Substitutions in a minibinder against an HTH crp-type domain-containing protein

The target is an HTH crp-type domain-containing protein from Pseudomonadota.

Target sequence: METFAPTALKELVVTDSARGPECPAPEGGGLVRTLLCKLDGFAPLTEQDRAALVGLTGYARPIERHTVLAEQECVVDHALIVLAGFAGRSKRRASGRRQILAYLLPGDLCDRGALHGYPLDHAIETLSPCRIAKVPRAAYLDLLGRHPRIALAVQRARLAEEATAREWVANIGMRSGLERTAHLLCELLERLGSIGAVSDGQFDLPLTQMDPAETLGLSSVHVNRVLQALRRDGLISLRGHRLRILAPRRLSQLAEFEAGYL

Starting binder sequence: MTLEEKFERILEAAREFAKDPTDDVEDKFYELIEEFTGGDIDLDTNFEVDEILQEIKENGDPDEEDVQEAARKIFELLFP

The two are predicted to dock like this:
């Protein structure tokens, strides 16, 4: 097996304070700020569009960590919108073993069940305490019909999620455990930065040890070894559920990360 | 398994690591943590555990009191 990663990382003597893009927060309700920022990044929103999205706070509820929001093979008659916290798309085998298929960050939507009504082929669950808008199908379809810029932004967000899924397939198929882990952290930095959730290279990462292991197709022990190697080499720190990327250019080079698919 | 039994297993794992702080022994320590927690521990908890284990390793010659203190700290992180 390998004991390689810490030594190789130390040979990269580059200090770099480069950061992912910062999204100027559009004006709007506090709870929906990340949704507004994300969708405005995909299509310019009018003030009427923003007011409609602020109205979605009426559907928002606090949801505890590790709550199943939608079960695989069940029909879902609503859209789910993550307003705060981390959720994920997942599948489980008969053994109980889980694969995380996507992280759902603030501003992300799960709307395909509302659009066509077919059973989901995966579950949706919270990974941290969340604020989730559960928008009834009729209200969601009315929103899209009355607000074509919102509909376009949501469609573009779905395309970005599709591209992200392809990148995850490439990661698991081609990258080492170290590279997969570094790539995931870079992707999170970029995605959270684009919605204004990064400050000084730092963002919330309220995950368990099993979450990244089951994202990356690695054992929990393997992911831990990689994460500690990145910490010991000065690339990351994690304290109080907040991850700081200390050397984003070095981490990106390690992973061969390019943000173009986002 | 009782909490006392869990502590004794953590203490024995800490002794083994102090005696032979190799990657293989370190991995067995984290396998024990996974056995106790099912992997349902916060990521930053494992960062704190790593700091404790690295202090043992960097000590070079930790005595039994050092090892017991490390085991106690780790136990409290896992079972607060």

Every structure and outcome described here comes from computational prediction rather than measurement.

Round 1 introduces Y30H in the binder's second helix and D50Q in its third, and the predicted effect relative to the starting design is negative. H30 hydrogen-bonds to target N224 but gives up the tyrosine's contact with V221. Q50 trades salt bridges with target R231 and R232 for a hydrogen bond to the N224 backbone. Either substitution could be responsible, and the starting design remains the reference.

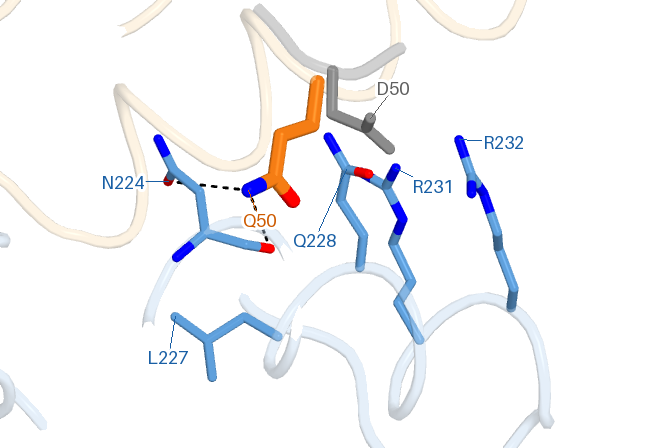
D50Q near target N224, Q228, R231 and R232, with the old side chain in gray, the new one in orange and target residues in blue. These views use one predicted model apiece and draw its polar contacts as dashes; the text follows the consensus of the predictions, so the two can differ.

Round 2 combines the loop substitutions D40H and D42I with L43F at the start of the third helix. The predicted effect is strongly negative, and the binder can no longer be placed reliably. In the reference, D40 is peripheral, D42 pairs with target R65, and L43 nestles among target L205, L207, P212 and L238. Lost charge pairing or crowding by the ring are possible causes.

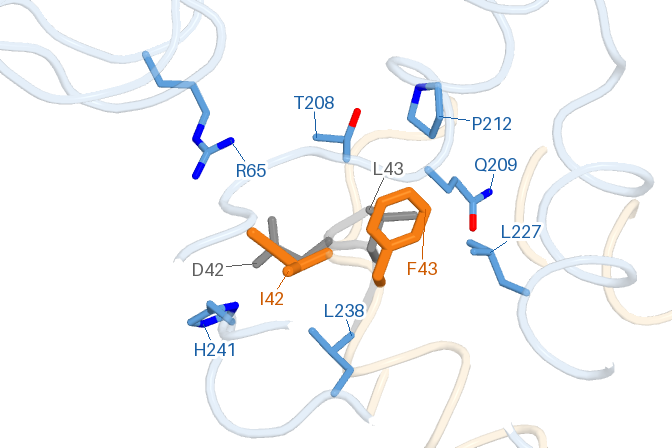
L43F and D42I with target R65, T208, Q209, P212, L238 and H241.

In round 3, Q54W in the third helix has a negative predicted effect. Tryptophan lies against target R232 as glutamine did, but binder E26 loses its salt bridge to that arginine and G39 its backbone hydrogen bond to target M210. The bulky ring may shift the binder without finding new surface to cover.

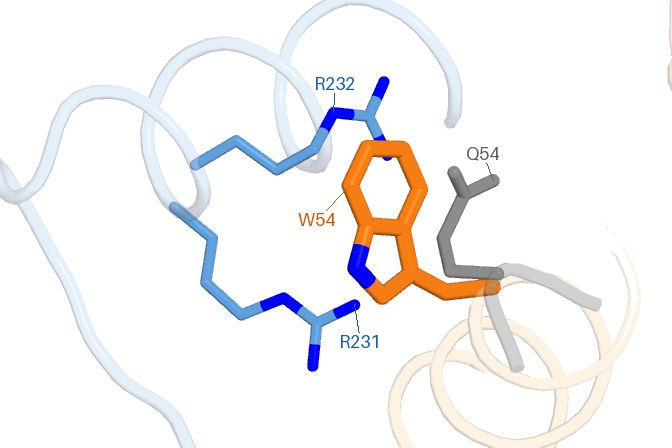
Q54W beside target R231 and R232.

Round 4 makes F47M, also in the third helix, with a large negative predicted effect. Phenylalanine fills a site formed by target L227, Q228, R231, I236 and L238, whereas methionine misses Q228 and I236. A flexible chain probably fills this largely hydrophobic site less well than a broad ring.

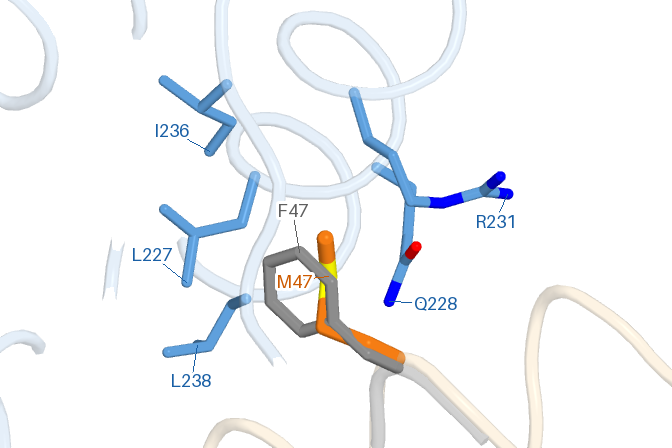
F47M among target L227, Q228, R231, I236 and L238.

For round 5, which joins D23E and E34F in the second helix with D40Q in the loop, the predicted effect is positive. The longer E23 reaches target R225 and forms a salt bridge. F34 rests against target Q209, S220, V221 and N224, a surface that glutamate only grazed, while Q40 stays peripheral. The added charge pair and nonpolar packing are both plausible contributors. This design becomes the reference.

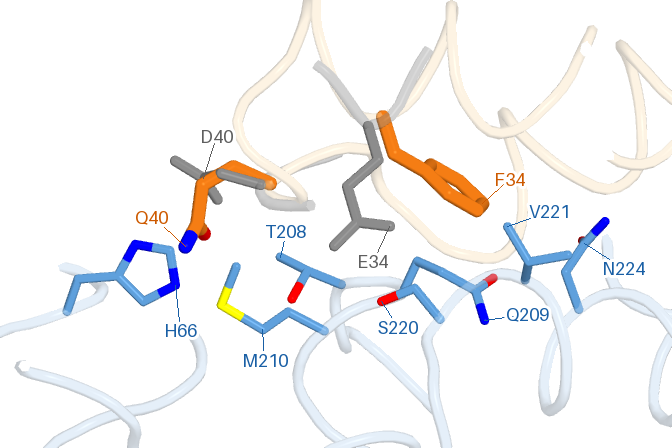
E34F and D40Q with target H66, T208, Q209, M210, S220, V221 and N224.

Round 6 tests D44S, early in the third helix, and the predicted effect is neutral. Serine keeps contact with target L238 but drops the aspartate's contact with R239 and its hydrogen bonds to the backbone of G240 and H241. These interactions therefore appear dispensable, and the reference keeps D44.

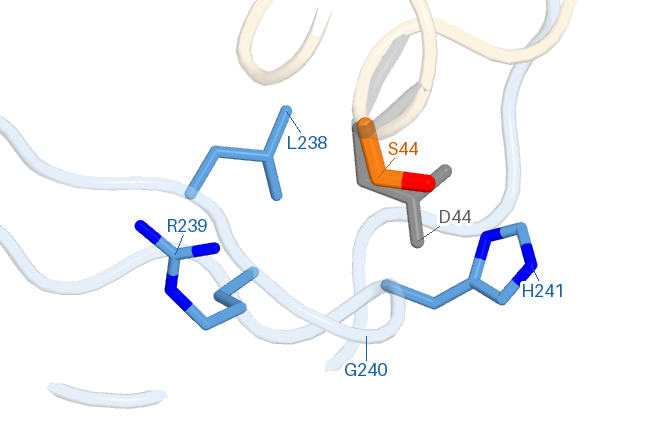
D44S next to target L238, R239, G240 and H241.

Round 7 pairs D27L in the second helix with D44Y, and the predicted effect is strongly negative. L27 still touches target V221 but cannot form the salt bridge with R225. Y44 lies along target L238, R239 and G240 without the backbone hydrogen bonds. Since serine lost those bonds harmlessly, the missing charge at 27 or the bulk at 44 is the likelier cause.

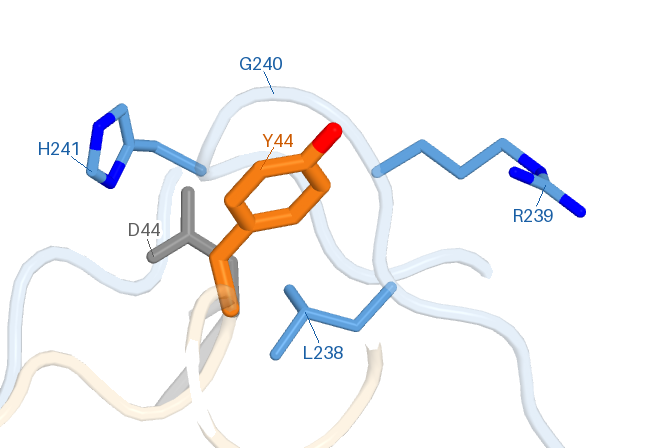
D44Y next to target L238, R239, G240 and H241.

A large negative predicted effect follows Q40Y and F47L in round 8. Y40 gains contact with target H66, but L47 retains only R231 and L238 from the phenylalanine's site. The result resembles F47M and suggests underfilling, although a contribution from Y40 cannot be excluded.

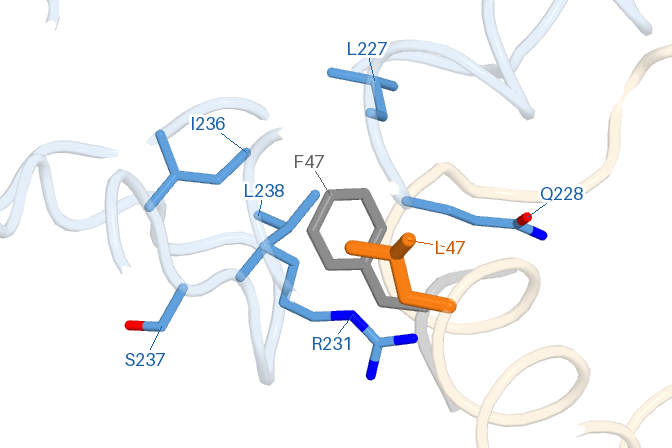
F47L among target L227, Q228, R231, I236 and L238.

Round 9 makes F34N and the loop substitution G39A, with a negative predicted effect. The smaller, polar N34 merely brushes target S220 and V221, and A39 loses the glycine's backbone hydrogen bond to target M210. Reduced packing or a loop less able to bend could each account for this.

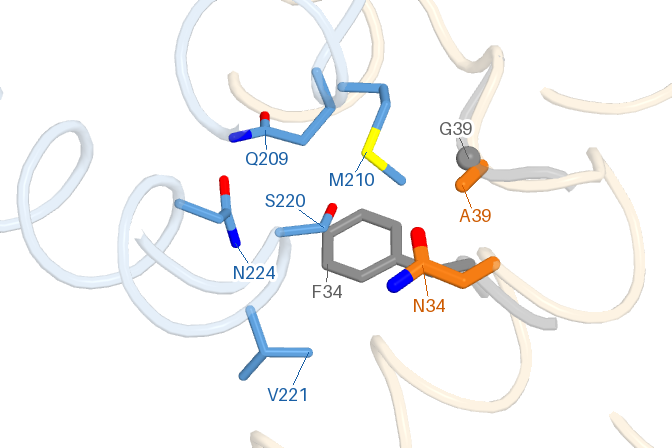
F34N and G39A with target Q209, M210, S220, V221 and N224.

In round 10, the predicted effect of D27P, Y30L and Q40S together is strongly negative. P27 touches target R225 without a salt bridge, and proline may also distort the second helix. L30 scarcely reaches target N224, where tyrosine made firm contact, and S40 remains marginal. The individual costs cannot be separated.

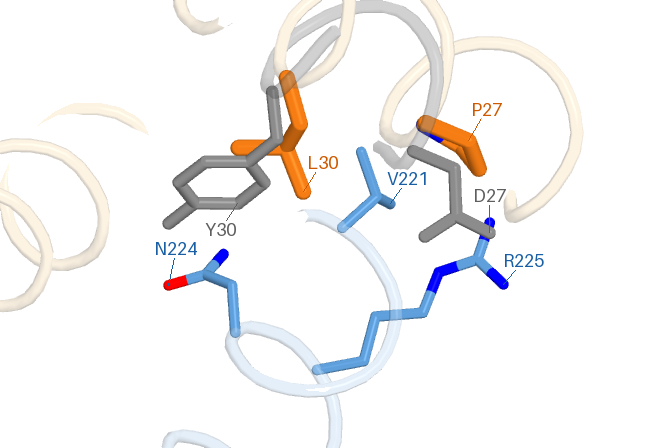
D27P and Y30L facing target V221, N224 and R225.

Round 11 changes only the loop residue 42, by D42S, and the predicted effect is negative. Serine loses the salt bridge to target R65 and most of the contact with H241, while binder F34 slips away from target Q209, V221 and N224. The aspartate's charge pair seems to help position the binder.

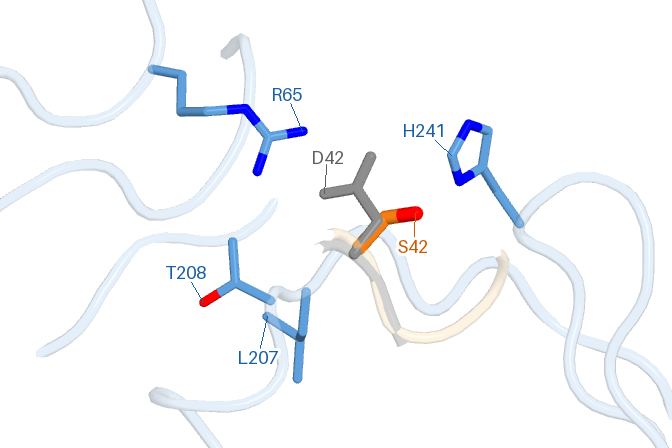
D42S near target R65, L207, T208 and H241.

Y30F, in round 12, has a positive predicted effect. Both rings sit against target N224, so the contacts do not explain the difference. One possibility is that the tyrosine hydroxyl is partly shielded from water without gaining a partner. The design with F30 becomes the reference.

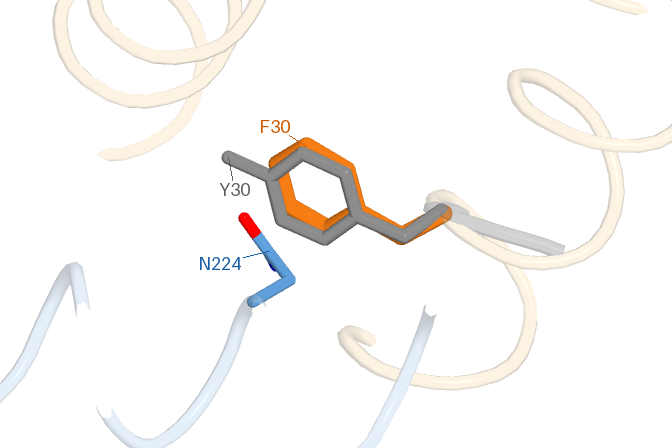
Y30F against target N224.

Round 13 introduces L43W, and the predicted effect is strongly negative. Tryptophan reaches target L227 but loses the leucine's packing with L205, L207 and P212. The preceding binder loop also loses its backbone hydrogen bonds from G39 and I41 to target M210 and Q209, along with the salt bridge from D42 to target R65. The ring is probably too large for the pocket and pushes the loop away.

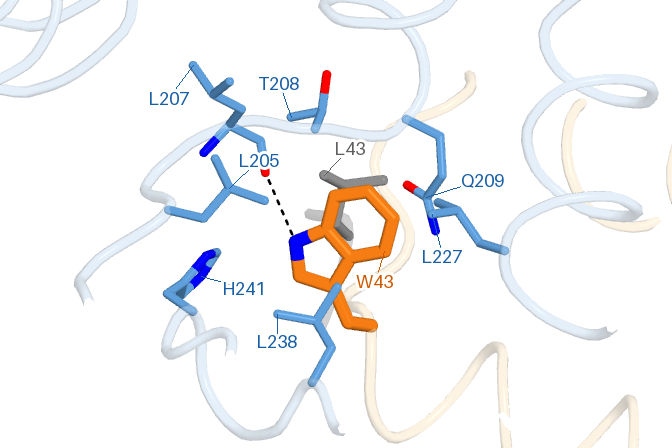
L43W among target L205, L207, T208, Q209, L227 and L238.

With F30S in round 14, the predicted effect is negative. Serine hydrogen-bonds to target N224 and touches V221, but binder E31 and F34 both lose contact with V221. The new polar bond apparently does not compensate for the ring and the packing around it.

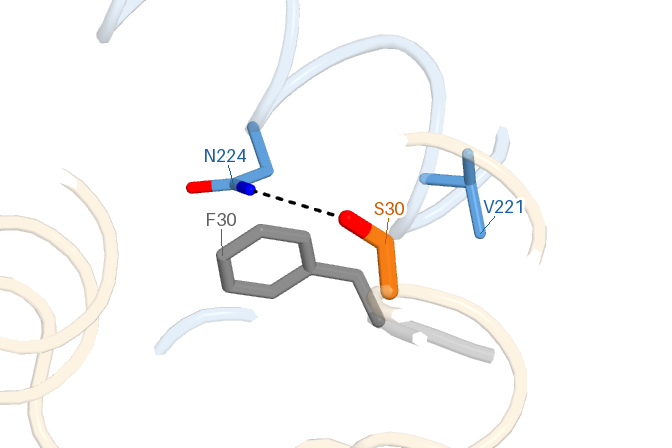
F30S with target V221 and N224.

Round 15 combines N46H and F47S in the third helix, giving a large negative predicted effect. H46 touches target Q209 but lacks the asparagine's hydrogen bonds to Q209 and N224. S47 hydrogen-bonds to target R231 while leaving L227, I236 and L238 uncovered. Emptying this hydrophobic site is a likely cause, though H46 may add to the cost.

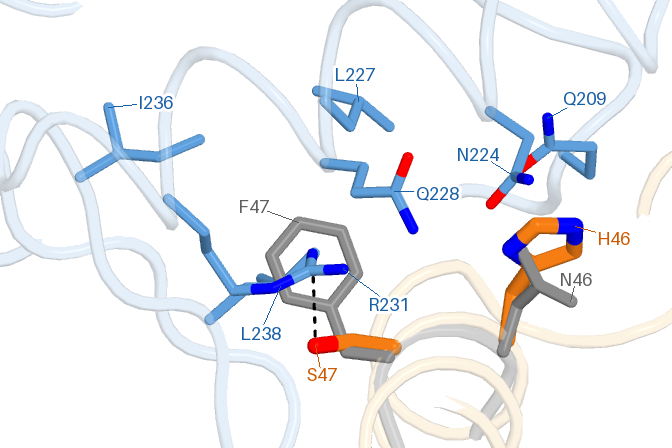
F47S and N46H with target Q209, N224, L227, R231, I236 and L238.

Round 16 makes Q40L and D50N, and the predicted effect is positive. L40, like glutamine, only skims target H66, T208 and M210. N50 stays against target Q228 and exchanges the salt bridges with R231 and R232 for a hydrogen bond to N224. Those bridges are thus not essential, but the contacts do not reveal which substitution brings the gain. Both enter the reference.

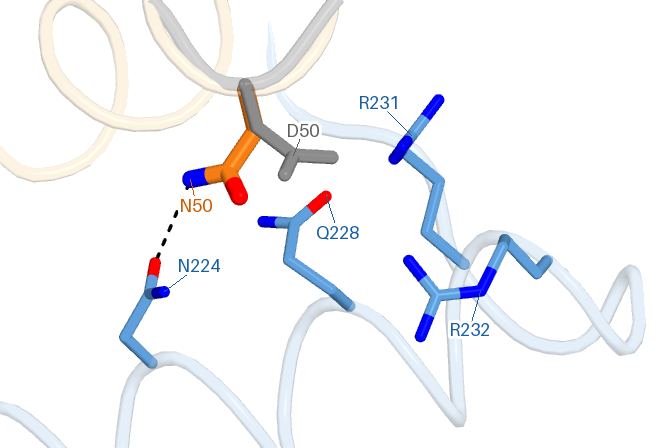
D50N near target N224, Q228, R231 and R232.

In round 17, F30T has a negative predicted effect. Threonine touches target V221 and N224 and hydrogen-bonds to the latter, yet fares worse than phenylalanine, as serine did. This suggests that a broad nonpolar face matters more here than a hydrogen bond, and F30 is retained.

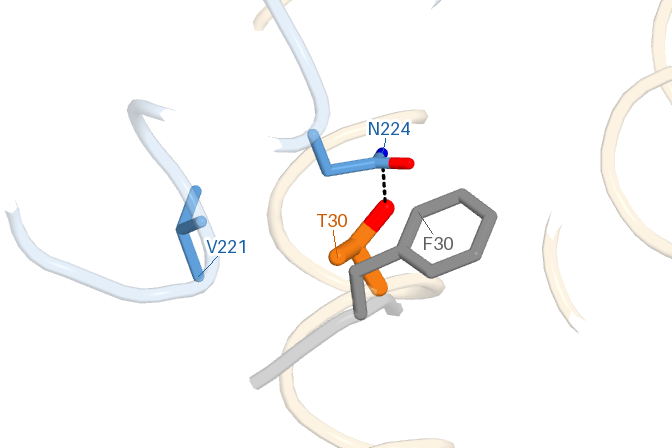
F30T with target V221 and N224.

The best design overall is the reference from round 16, carrying D23E, Y30F, E34F, D40L and D50N. Its interface is modelled with confidence, and its predicted binding is far better than that of the starting design.

Final binder sequence: MTLEEKFERILEAAREFAKDPTEDVEDKFFELIFEFTGGLIDLDTNFEVNEILQEIKENGDPDEEDVQEAARKIFELLFP

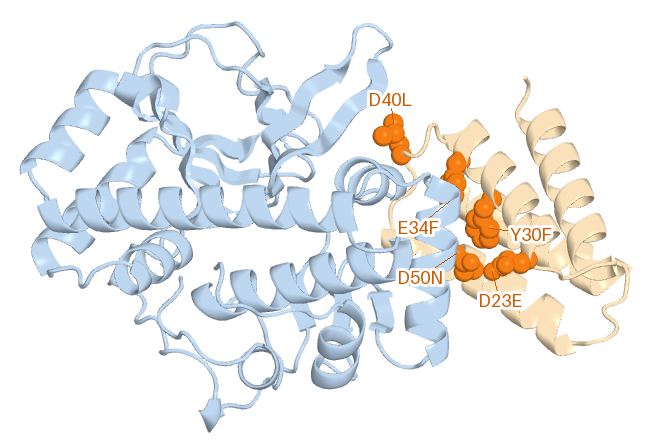
The whole final complex, with the target in pale blue, the binder in pale orange and side chains that differ from the start as orange spheres.

Against this target, the predictions favor closely fitted hydrophobic anchors: leucine at binder position 43 beside target L205, L207 and P212, and phenylalanine at 47 against target L227, I236 and L238. They also favor phenylalanines at 30 and 34, covering the target helix around V221 and N224. Around these anchors, the best design places acidic residues at 42 for target R65 and at 23 and 27 for target R225, asparagines at 46 and 50 for hydrogen bonds to target N224, and a loop whose G39 and I41 pair with the target backbone. Of these surrounding features, only D42 is tested in isolation. Position 44 tolerates serine, and position 40 remains peripheral. The predictions disfavor large rings at 43, tryptophan at 54, smaller or more flexible residues at 47, small polar residues at 30 and removal of the charge at 42.